# A nanobody against the ribonuclease P protein component

The starting design is a nanobody (VHH) whose three CDR loops rest against the ribonuclease P protein component from Aeromonadales.

Target: MTNNTFPRELRLLNSRDFDQVFKNPVRASAQGMLVLAKNNNLDKPRLGLVISKKVLKRAVWRNRIKRIVRETFRNSQDNLPKADLVFIARPKIGDISNSELSSTLQRLWNHVSRRLDNPQS

Starting design: QGQLVESGGGLVQPGGSLRLSCADAGSTEIVLSMAWYRQAPGKERELVARIFPNDLINYADFVKGRFTISRDNAKSTLYLQMNSLKPEDTAMYYCARLVVVGVNPVTYWGQGTRVTVSA

Predicted starting complex, target first:
Amino acid sequence: MTNNTFPRELRLLNSRDFDQVFKNPVRASAQGMLVLAKNNNLDKPRLGLVISKKVLKRAVWRNRIKRIVRETFRNSQDNLPKADLVFIARPKIGDISNSELSSTLQRLWNHVSRRLDNPQS
Amino acid sequence: QGQLVESGGGLVQPGGSLRLSCADAGSTEIVLSMAWYRQAPGKERELVARIFPNDLINYADFVKGRFTISRDNAKSTLYLQMNSLKPEDTAMYYCARLVVVGVNPVTYWGQGTRVTVSA
């Protein structure tokens, strides 16, 4: 199925879960983006997004980034750990093409996965 | 990083109301959330309410509809309306701003405002 709908069960929706991620998370960064991650006690990964107007002024720009991040996450979910992940858009994300954003996100997913399996750092 | 200054605490009878304010001088960093926390004597600091930039709001279970977090972006002020106050709500209440510094989430705290609920 090529459905681009992002299901509710993959969404990080409540403050308590966000708080857990923000307490000493595993971190991975690239130009214009930061991913924070923390293991959860569920049978699947979940995604939260922080895409502020300060970084991307227009709603159409923010919605485009949301779609790409969600699509890349959805397509990678079988290879992701049982963790809550928060994507944070940072300055200069608008300079990145859609294909480059997608490939970079896959590297970030892999990086946080490796870090979550190795808790010593 | 701008200073956070709380006000509006005081002594109130059970069932009473208070409105806490937090003057937020602002931040040049990406703000992940704003929140109210509280700390009763001998207890750990605990989340009361959190508001995200997209206006998602989450309350601790003990709030049970009694408190309302809000903000006035024009005045850069965060509020906590506290109704139906109980003695167990007695605590120091802190405003908190969670930001990203480099790659790290970092919490900045205000000085706190005291709330005492007693007959």

All structures and effects on binding here are computed predictions, not measurements. Numbering runs sequentially along each chain rather than following an antibody scheme.

In CDR1, binder Ile30 and Leu32 cover a hydrophobic patch around target Ile88. In CDR2, binder Arg50 forms a salt bridge with target Asp19, while CDR3 reaches target Phe22, Arg27 and Arg90. Each step changes the current lead, initially this design, and is compared with it.

## CDR1 and the CDR3 loop

Problem 1. Would you expect changing isoleucine 30 to glutamate to destabilise the complex?

Solution. Yes, it is predicted to be less stable. Binder Ile30 lies against target Val55, Ile88 and Arg90, whereas glutamate makes only a salt bridge to that arginine. Binder Leu32 also loses contacts, so the charge pair probably cannot repay the lost packing.

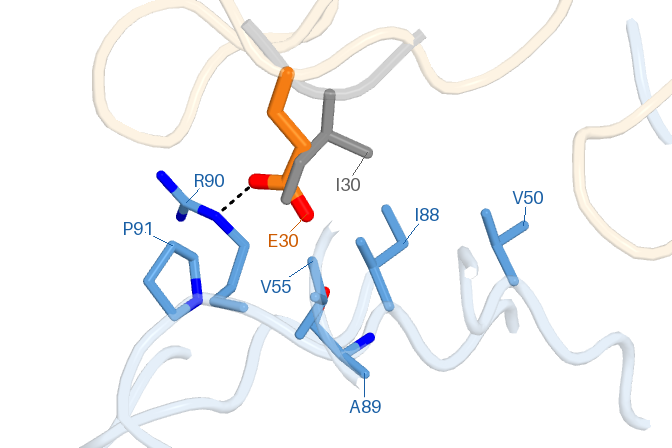
Isoleucine 30 (old, gray) to glutamate (new, orange), with target Val55, Ile88 and Arg90 in blue. Throughout, dashed lines are the polar contacts of just the one model drawn; only those that persist from model to model count as bonds in the text.

Problem 2. Does changing asparagine 104 to proline and proline 105 to leucine give a stronger binder?

Solution. No, predicted binding is far weaker. Binder Asn104 normally hydrogen-bonds to target Arg27, and binder Pro105 rests on target Phe22 and Pro25. The variant cannot be placed reliably, and this step alone cannot separate the two changes.

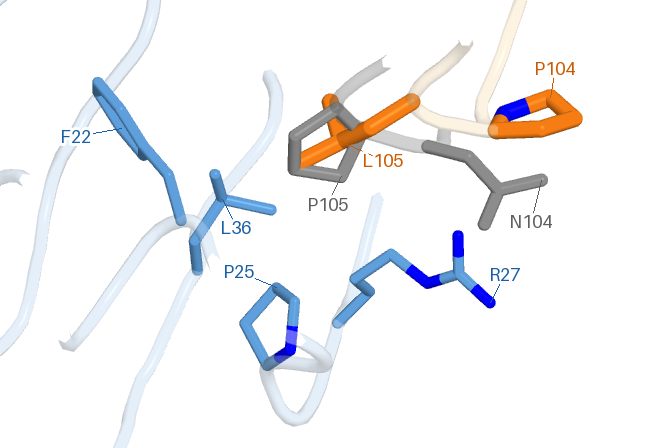
Asparagine 104 to proline and proline 105 to leucine, with target Phe22, Pro25 and Arg27.

Problem 3. Does changing asparagine 104 to glycine cost affinity?

Solution. Yes, the predicted loss is large, and the binding position becomes uncertain. Glycine has no side chain to offer target Arg27 and may also loosen the loop.

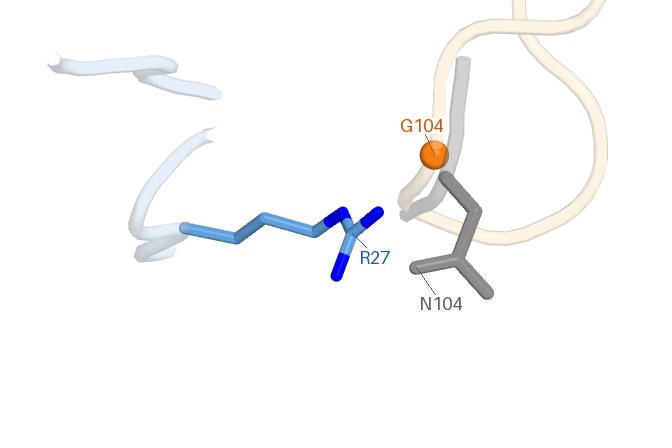
Asparagine 104 to glycine, with target Arg27.

Problem 4. What does changing isoleucine 30 to tyrosine do to binding?

Solution. It severely impairs modelled binding, leaving no dependable placement. The ring may be too bulky for isoleucine's space among target Val55, Ile88 and Arg90.

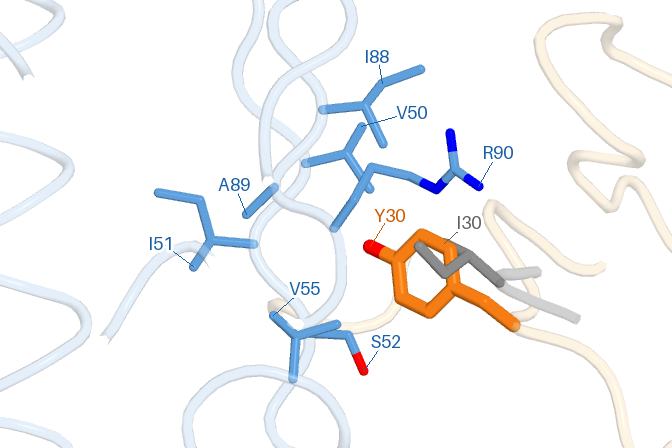
Isoleucine 30 to tyrosine, with target Val55, Ile88 and Arg90.

Problem 5. Would changing valine 103 to tryptophan make the binder better?

Solution. Probably not; the prediction looks far worse. Binder Val103 sits against target Arg27 and Leu34. Tryptophan may crowd that site, although the variant's structure is too uncertain to tell.

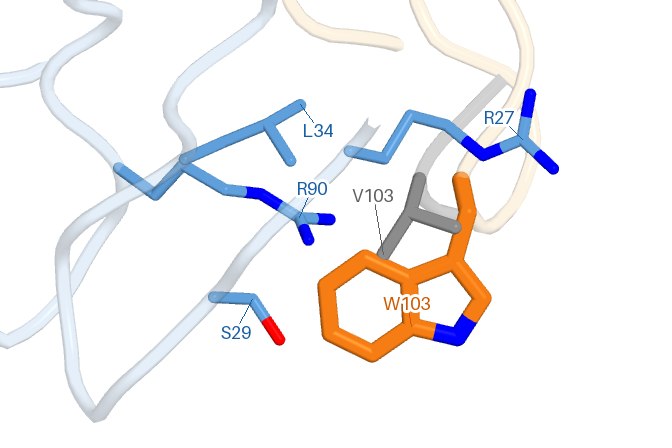
Valine 103 to tryptophan, with target Arg27, Ser29 and Leu34.

Problem 6. Would changing isoleucine 30 to aspartate and glycine 102 to tryptophan destabilise the complex?

Solution. Yes, strong destabilisation is expected, and no reliable arrangement emerges. Aspartate probably sacrifices packing with target Val55 and Ile88, while tryptophan could disturb binder Gly102's backbone hydrogen bond to target Arg90. Either or both may be responsible.

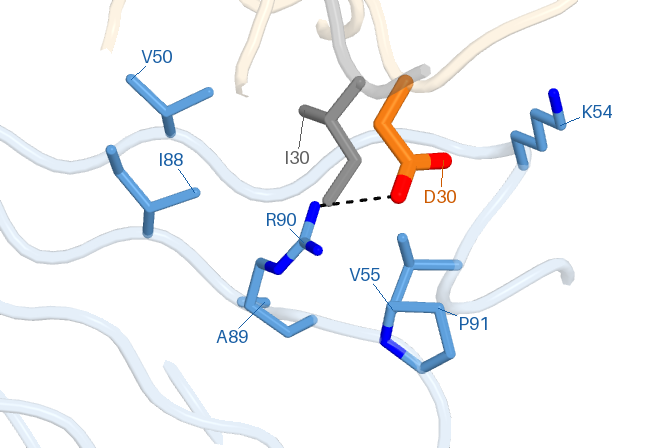
Isoleucine 30 to aspartate, with target Val55, Ile88 and Arg90.

## The surface around target Phe22

Problem 7. Does changing only proline 105 to leucine give a stronger binder?

Solution. Yes, it is predicted to bind more strongly and becomes the current lead. Leucine keeps proline's contacts with target Phe22 and Pro25 and adds target Leu36, plausibly burying more hydrophobic surface. Binder Ile57 gains a backbone hydrogen bond to target Ser15, though some packing is lost elsewhere. This points to binder Pro104 as the trouble in step 2.

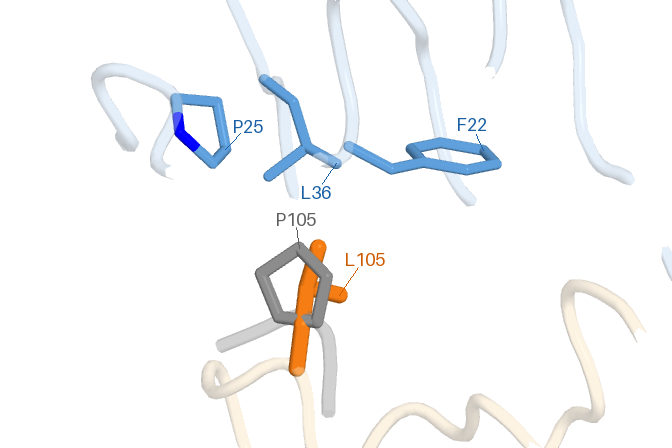
Proline 105 to leucine, with target Phe22, Pro25 and Leu36.

Problem 8. Does changing leucine 32 to tyrosine cost affinity?

Solution. Yes, computed affinity falls sharply, and the binder has no clear placement. Binder Leu32 nestles among target Phe22, Val50 and Ile88, a nonpolar site that probably resists a larger ring bearing a hydroxyl.

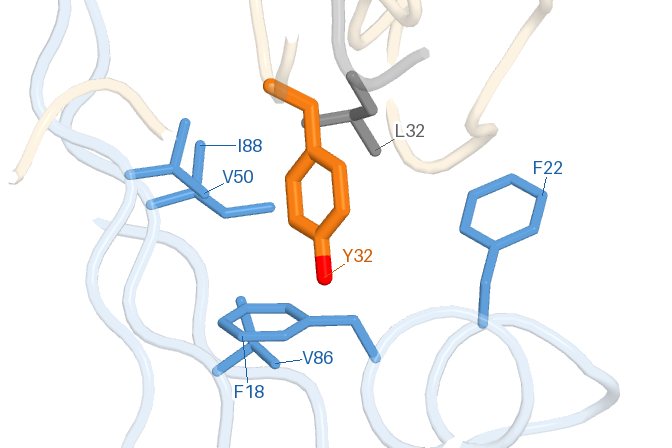
Leucine 32 to tyrosine, with target Phe22, Val50 and Ile88.

Problem 9. What does changing leucine 105 to isoleucine do to binding?

Solution. It impairs predicted binding. Both side chains touch target Phe22, Pro25 and Leu36, and binder Ile30 even regains contact with target Ile88, so the contacts do not explain the decline.

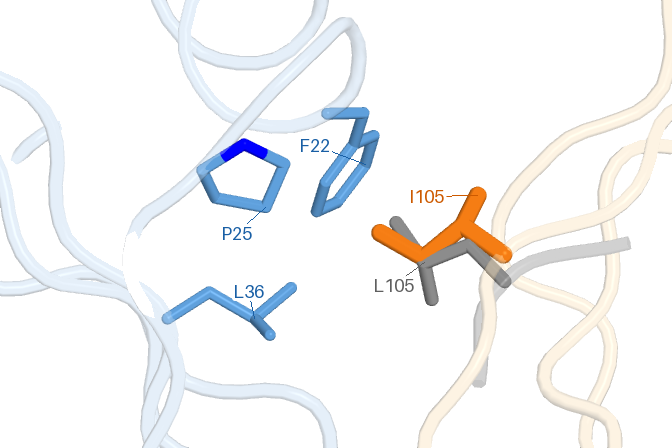
Leucine 105 to isoleucine, with target Phe22, Pro25 and Leu36.

Problem 10. Would changing phenylalanine 52 to leucine make the binder better?

Solution. Probably, yes; the prediction improves, and the change joins the current lead. Like phenylalanine, leucine touches target Ser15 and Phe22, but it trades target Phe18 for Asp19. Binder Pro53 now meets target Phe18 and Phe22, suggesting that the smaller side chain lets CDR2 settle closer. The gain comes despite a lost salt bridge between binder Asp61 and target Arg16.

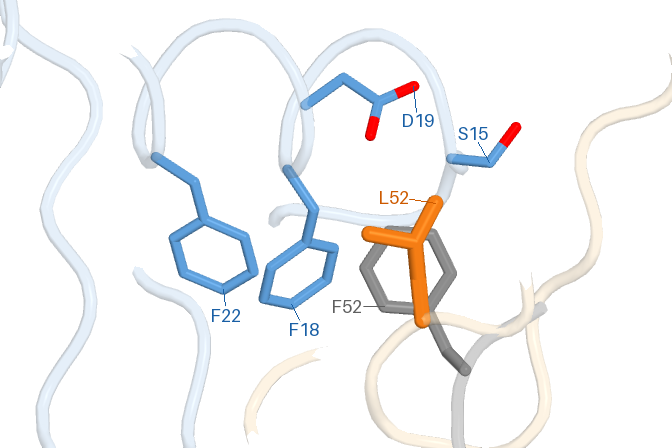
Phenylalanine 52 to leucine, with target Ser15, Phe18, Asp19 and Phe22.

## CDR3 beside target Arg27 and Arg90

Problem 11. Would you expect changing valine 103 to aspartate to destabilise the complex?

Solution. No, predicted stability stays about the same, and the current lead keeps valine. Aspartate retains the backbone hydrogen bond to target Arg27, replaces packing against target Ser29 with a hydrogen bond, and adds a salt bridge to target Arg90. The cost of shedding water may offset these gains.

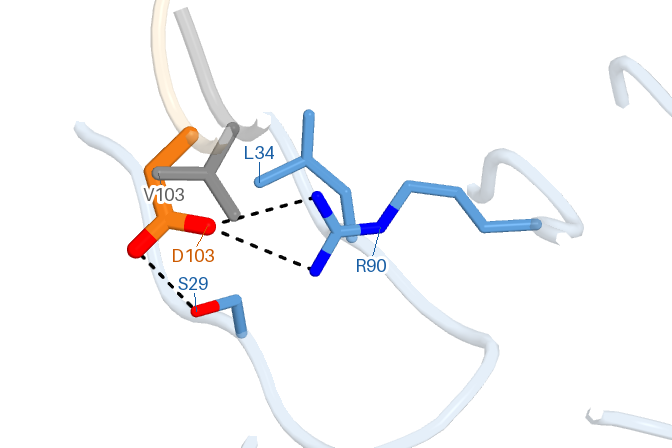
Valine 103 to aspartate, with target Ser29, Leu34 and Arg90.

Problem 12. Does changing asparagine 54 to glycine and asparagine 104 to proline give a stronger binder?

Solution. No, modelled binding is much weaker. Binder Asn54 only grazes target Phe18 and Leu49, and glycine makes no lasting contact. Binder Pro104 merely brushes target Arg27, which loses its hydrogen bonds to both binder Asn104 and the Val103 backbone. Proline is the likelier cause, though this step does not isolate it.

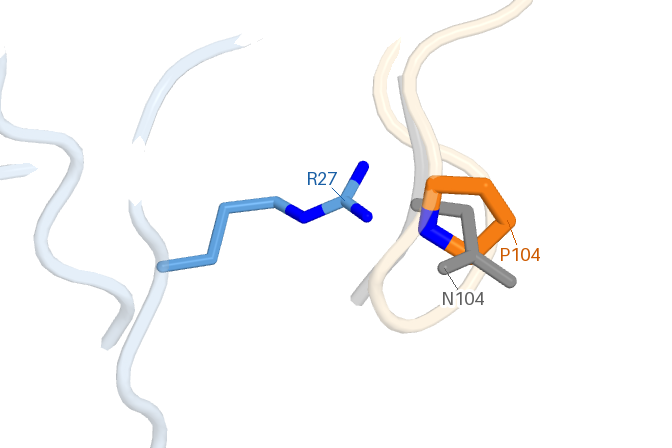
Asparagine 104 to proline, with target Arg27.

Problem 13. Does changing glycine 102 to glutamate cost affinity?

Solution. No, predicted affinity is roughly preserved, and glycine stays. Both residues hydrogen-bond to target Arg90 through the backbone, so the new side chain appears to add little.

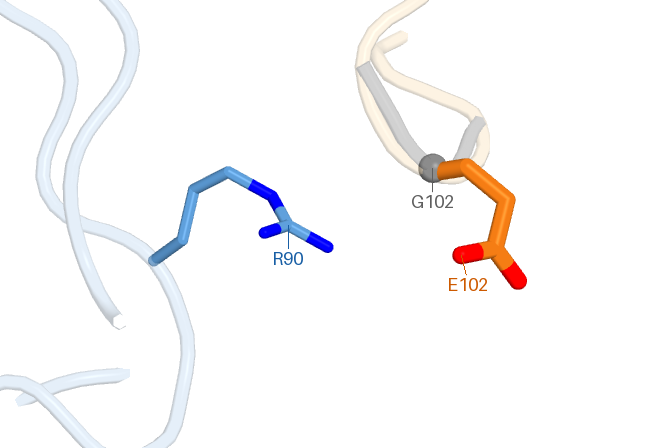
Glycine 102 to glutamate, with target Arg90.

Problem 14. What does changing leucine 105 back to proline do to binding?

Solution. It impairs computed binding. Proline keeps leucine's contacts with target Pro25 and Leu36 and adds target Phe22. However, binder Leu52 loses target Asp19 and Phe22, and binder Pro53 loses target Phe18, so the cost may lie in how CDR2 sits.

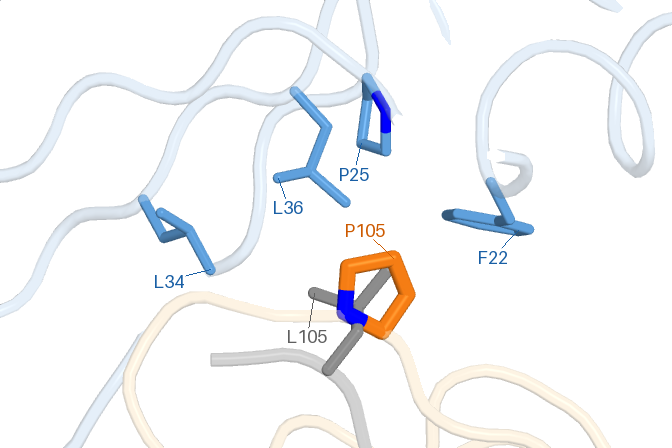
Leucine 105 to proline, with target Phe22, Pro25 and Leu36.

Problem 15. Would changing only asparagine 104 to proline make the binder better?

Solution. Probably not; the prediction is far worse, with no trustworthy placement. Proline and glycine each fare badly alone, suggesting that asparagine's hydrogen bond to target Arg27, or the loop shape it supports, matters.

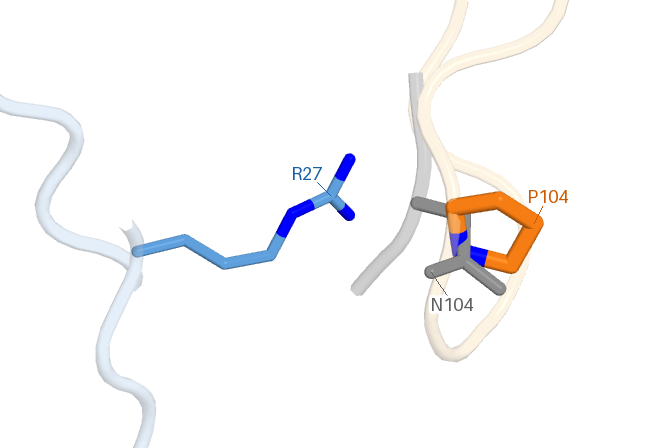
Asparagine 104 to proline, with target Arg27.

## Along CDR1

Problem 16. With binder Leu52 now present, would changing leucine 32 to tyrosine destabilise the complex?

Solution. Yes, the predicted destabilisation is again large. Tyrosine keeps target Phe22 and Val50, exchanges target Ile88 for Phe18, and hydrogen-bonds to target Asp19. The binder shifts: its Arg50 and Leu52 lose packing against that aspartate, and its Glu29 loses a backbone hydrogen bond to target Lys54. Accommodating the ring seems to unsettle the wider interface.

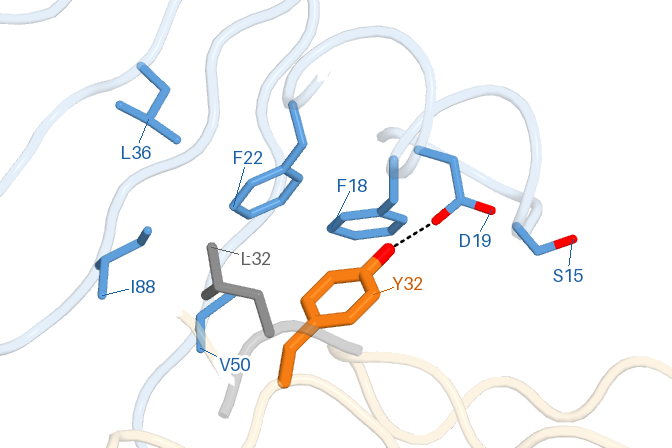
Leucine 32 to tyrosine, with target Phe18, Asp19, Phe22 and Val50.

Problem 17. Does changing threonine 28 to tryptophan and valine 31 to isoleucine give a stronger binder?

Solution. Yes, stronger binding is predicted, and both changes are kept. Both old residues only skim target Lys54, as does tryptophan, while isoleucine makes no consistent contact. Binder Glu29 switches its backbone hydrogen bond from target Lys54 to Ser52. The loop may have adjusted, but the contacts neither clearly explain the gain nor single out either change.

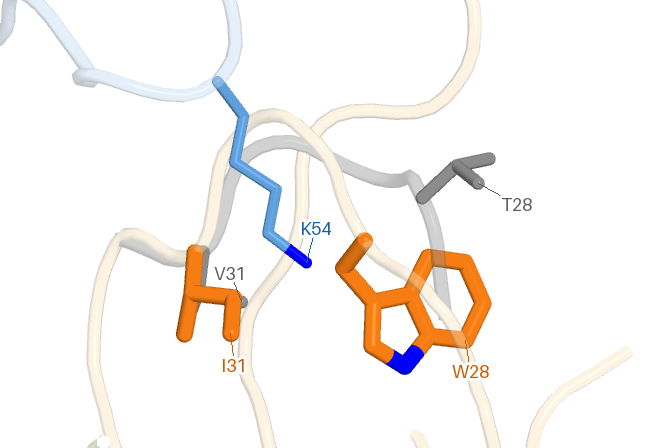
Threonine 28 to tryptophan and valine 31 to isoleucine, with target Lys54.

## The whole interface

The best design carries Trp28, Ile31, Leu52 and Leu105. It is predicted to bind far better than the start, with a confidently modelled interface.

Final design: QGQLVESGGGLVQPGGSLRLSCADAGSWEIILSMAWYRQAPGKERELVARILPNDLINYADFVKGRFTISRDNAKSTLYLQMNSLKPEDTAMYYCARLVVVGVNLVTYWGQGTRVTVSA

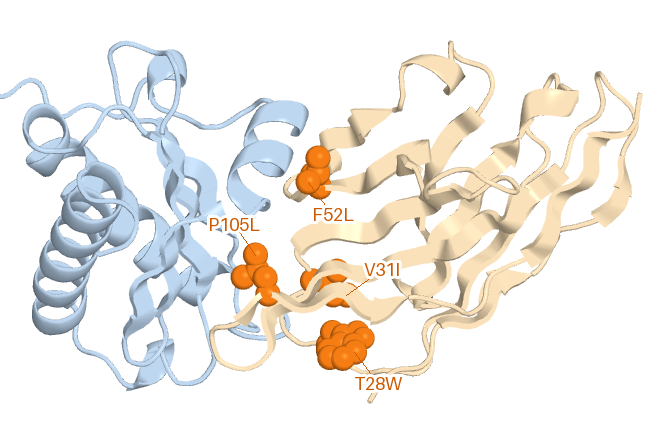
The final complex, with the target pale blue, the binder pale orange and the changed side chains as orange spheres.

The predictions favor medium-sized aliphatic side chains on this target's hydrophobic surface: binder Ile30 and Leu32 around target Ile88, binder Leu52 beside target Phe18 and Phe22, and binder Leu105 against target Pro25 and Leu36. They also favor binder Trp28 and Ile31 as a pair.

The favored polar links join binder Asn104 to target Arg27, binder Arg50 to target Asp19, and the binder backbone at 102 and 103 to target Arg90 and Arg27, respectively. Each of those two positions tolerates an acidic residue without clear benefit.

On the binder, the predictions argue against tyrosine at 30 or 32, glutamate at 30, tryptophan at 103, glycine or proline at 104, and isoleucine or proline at 105.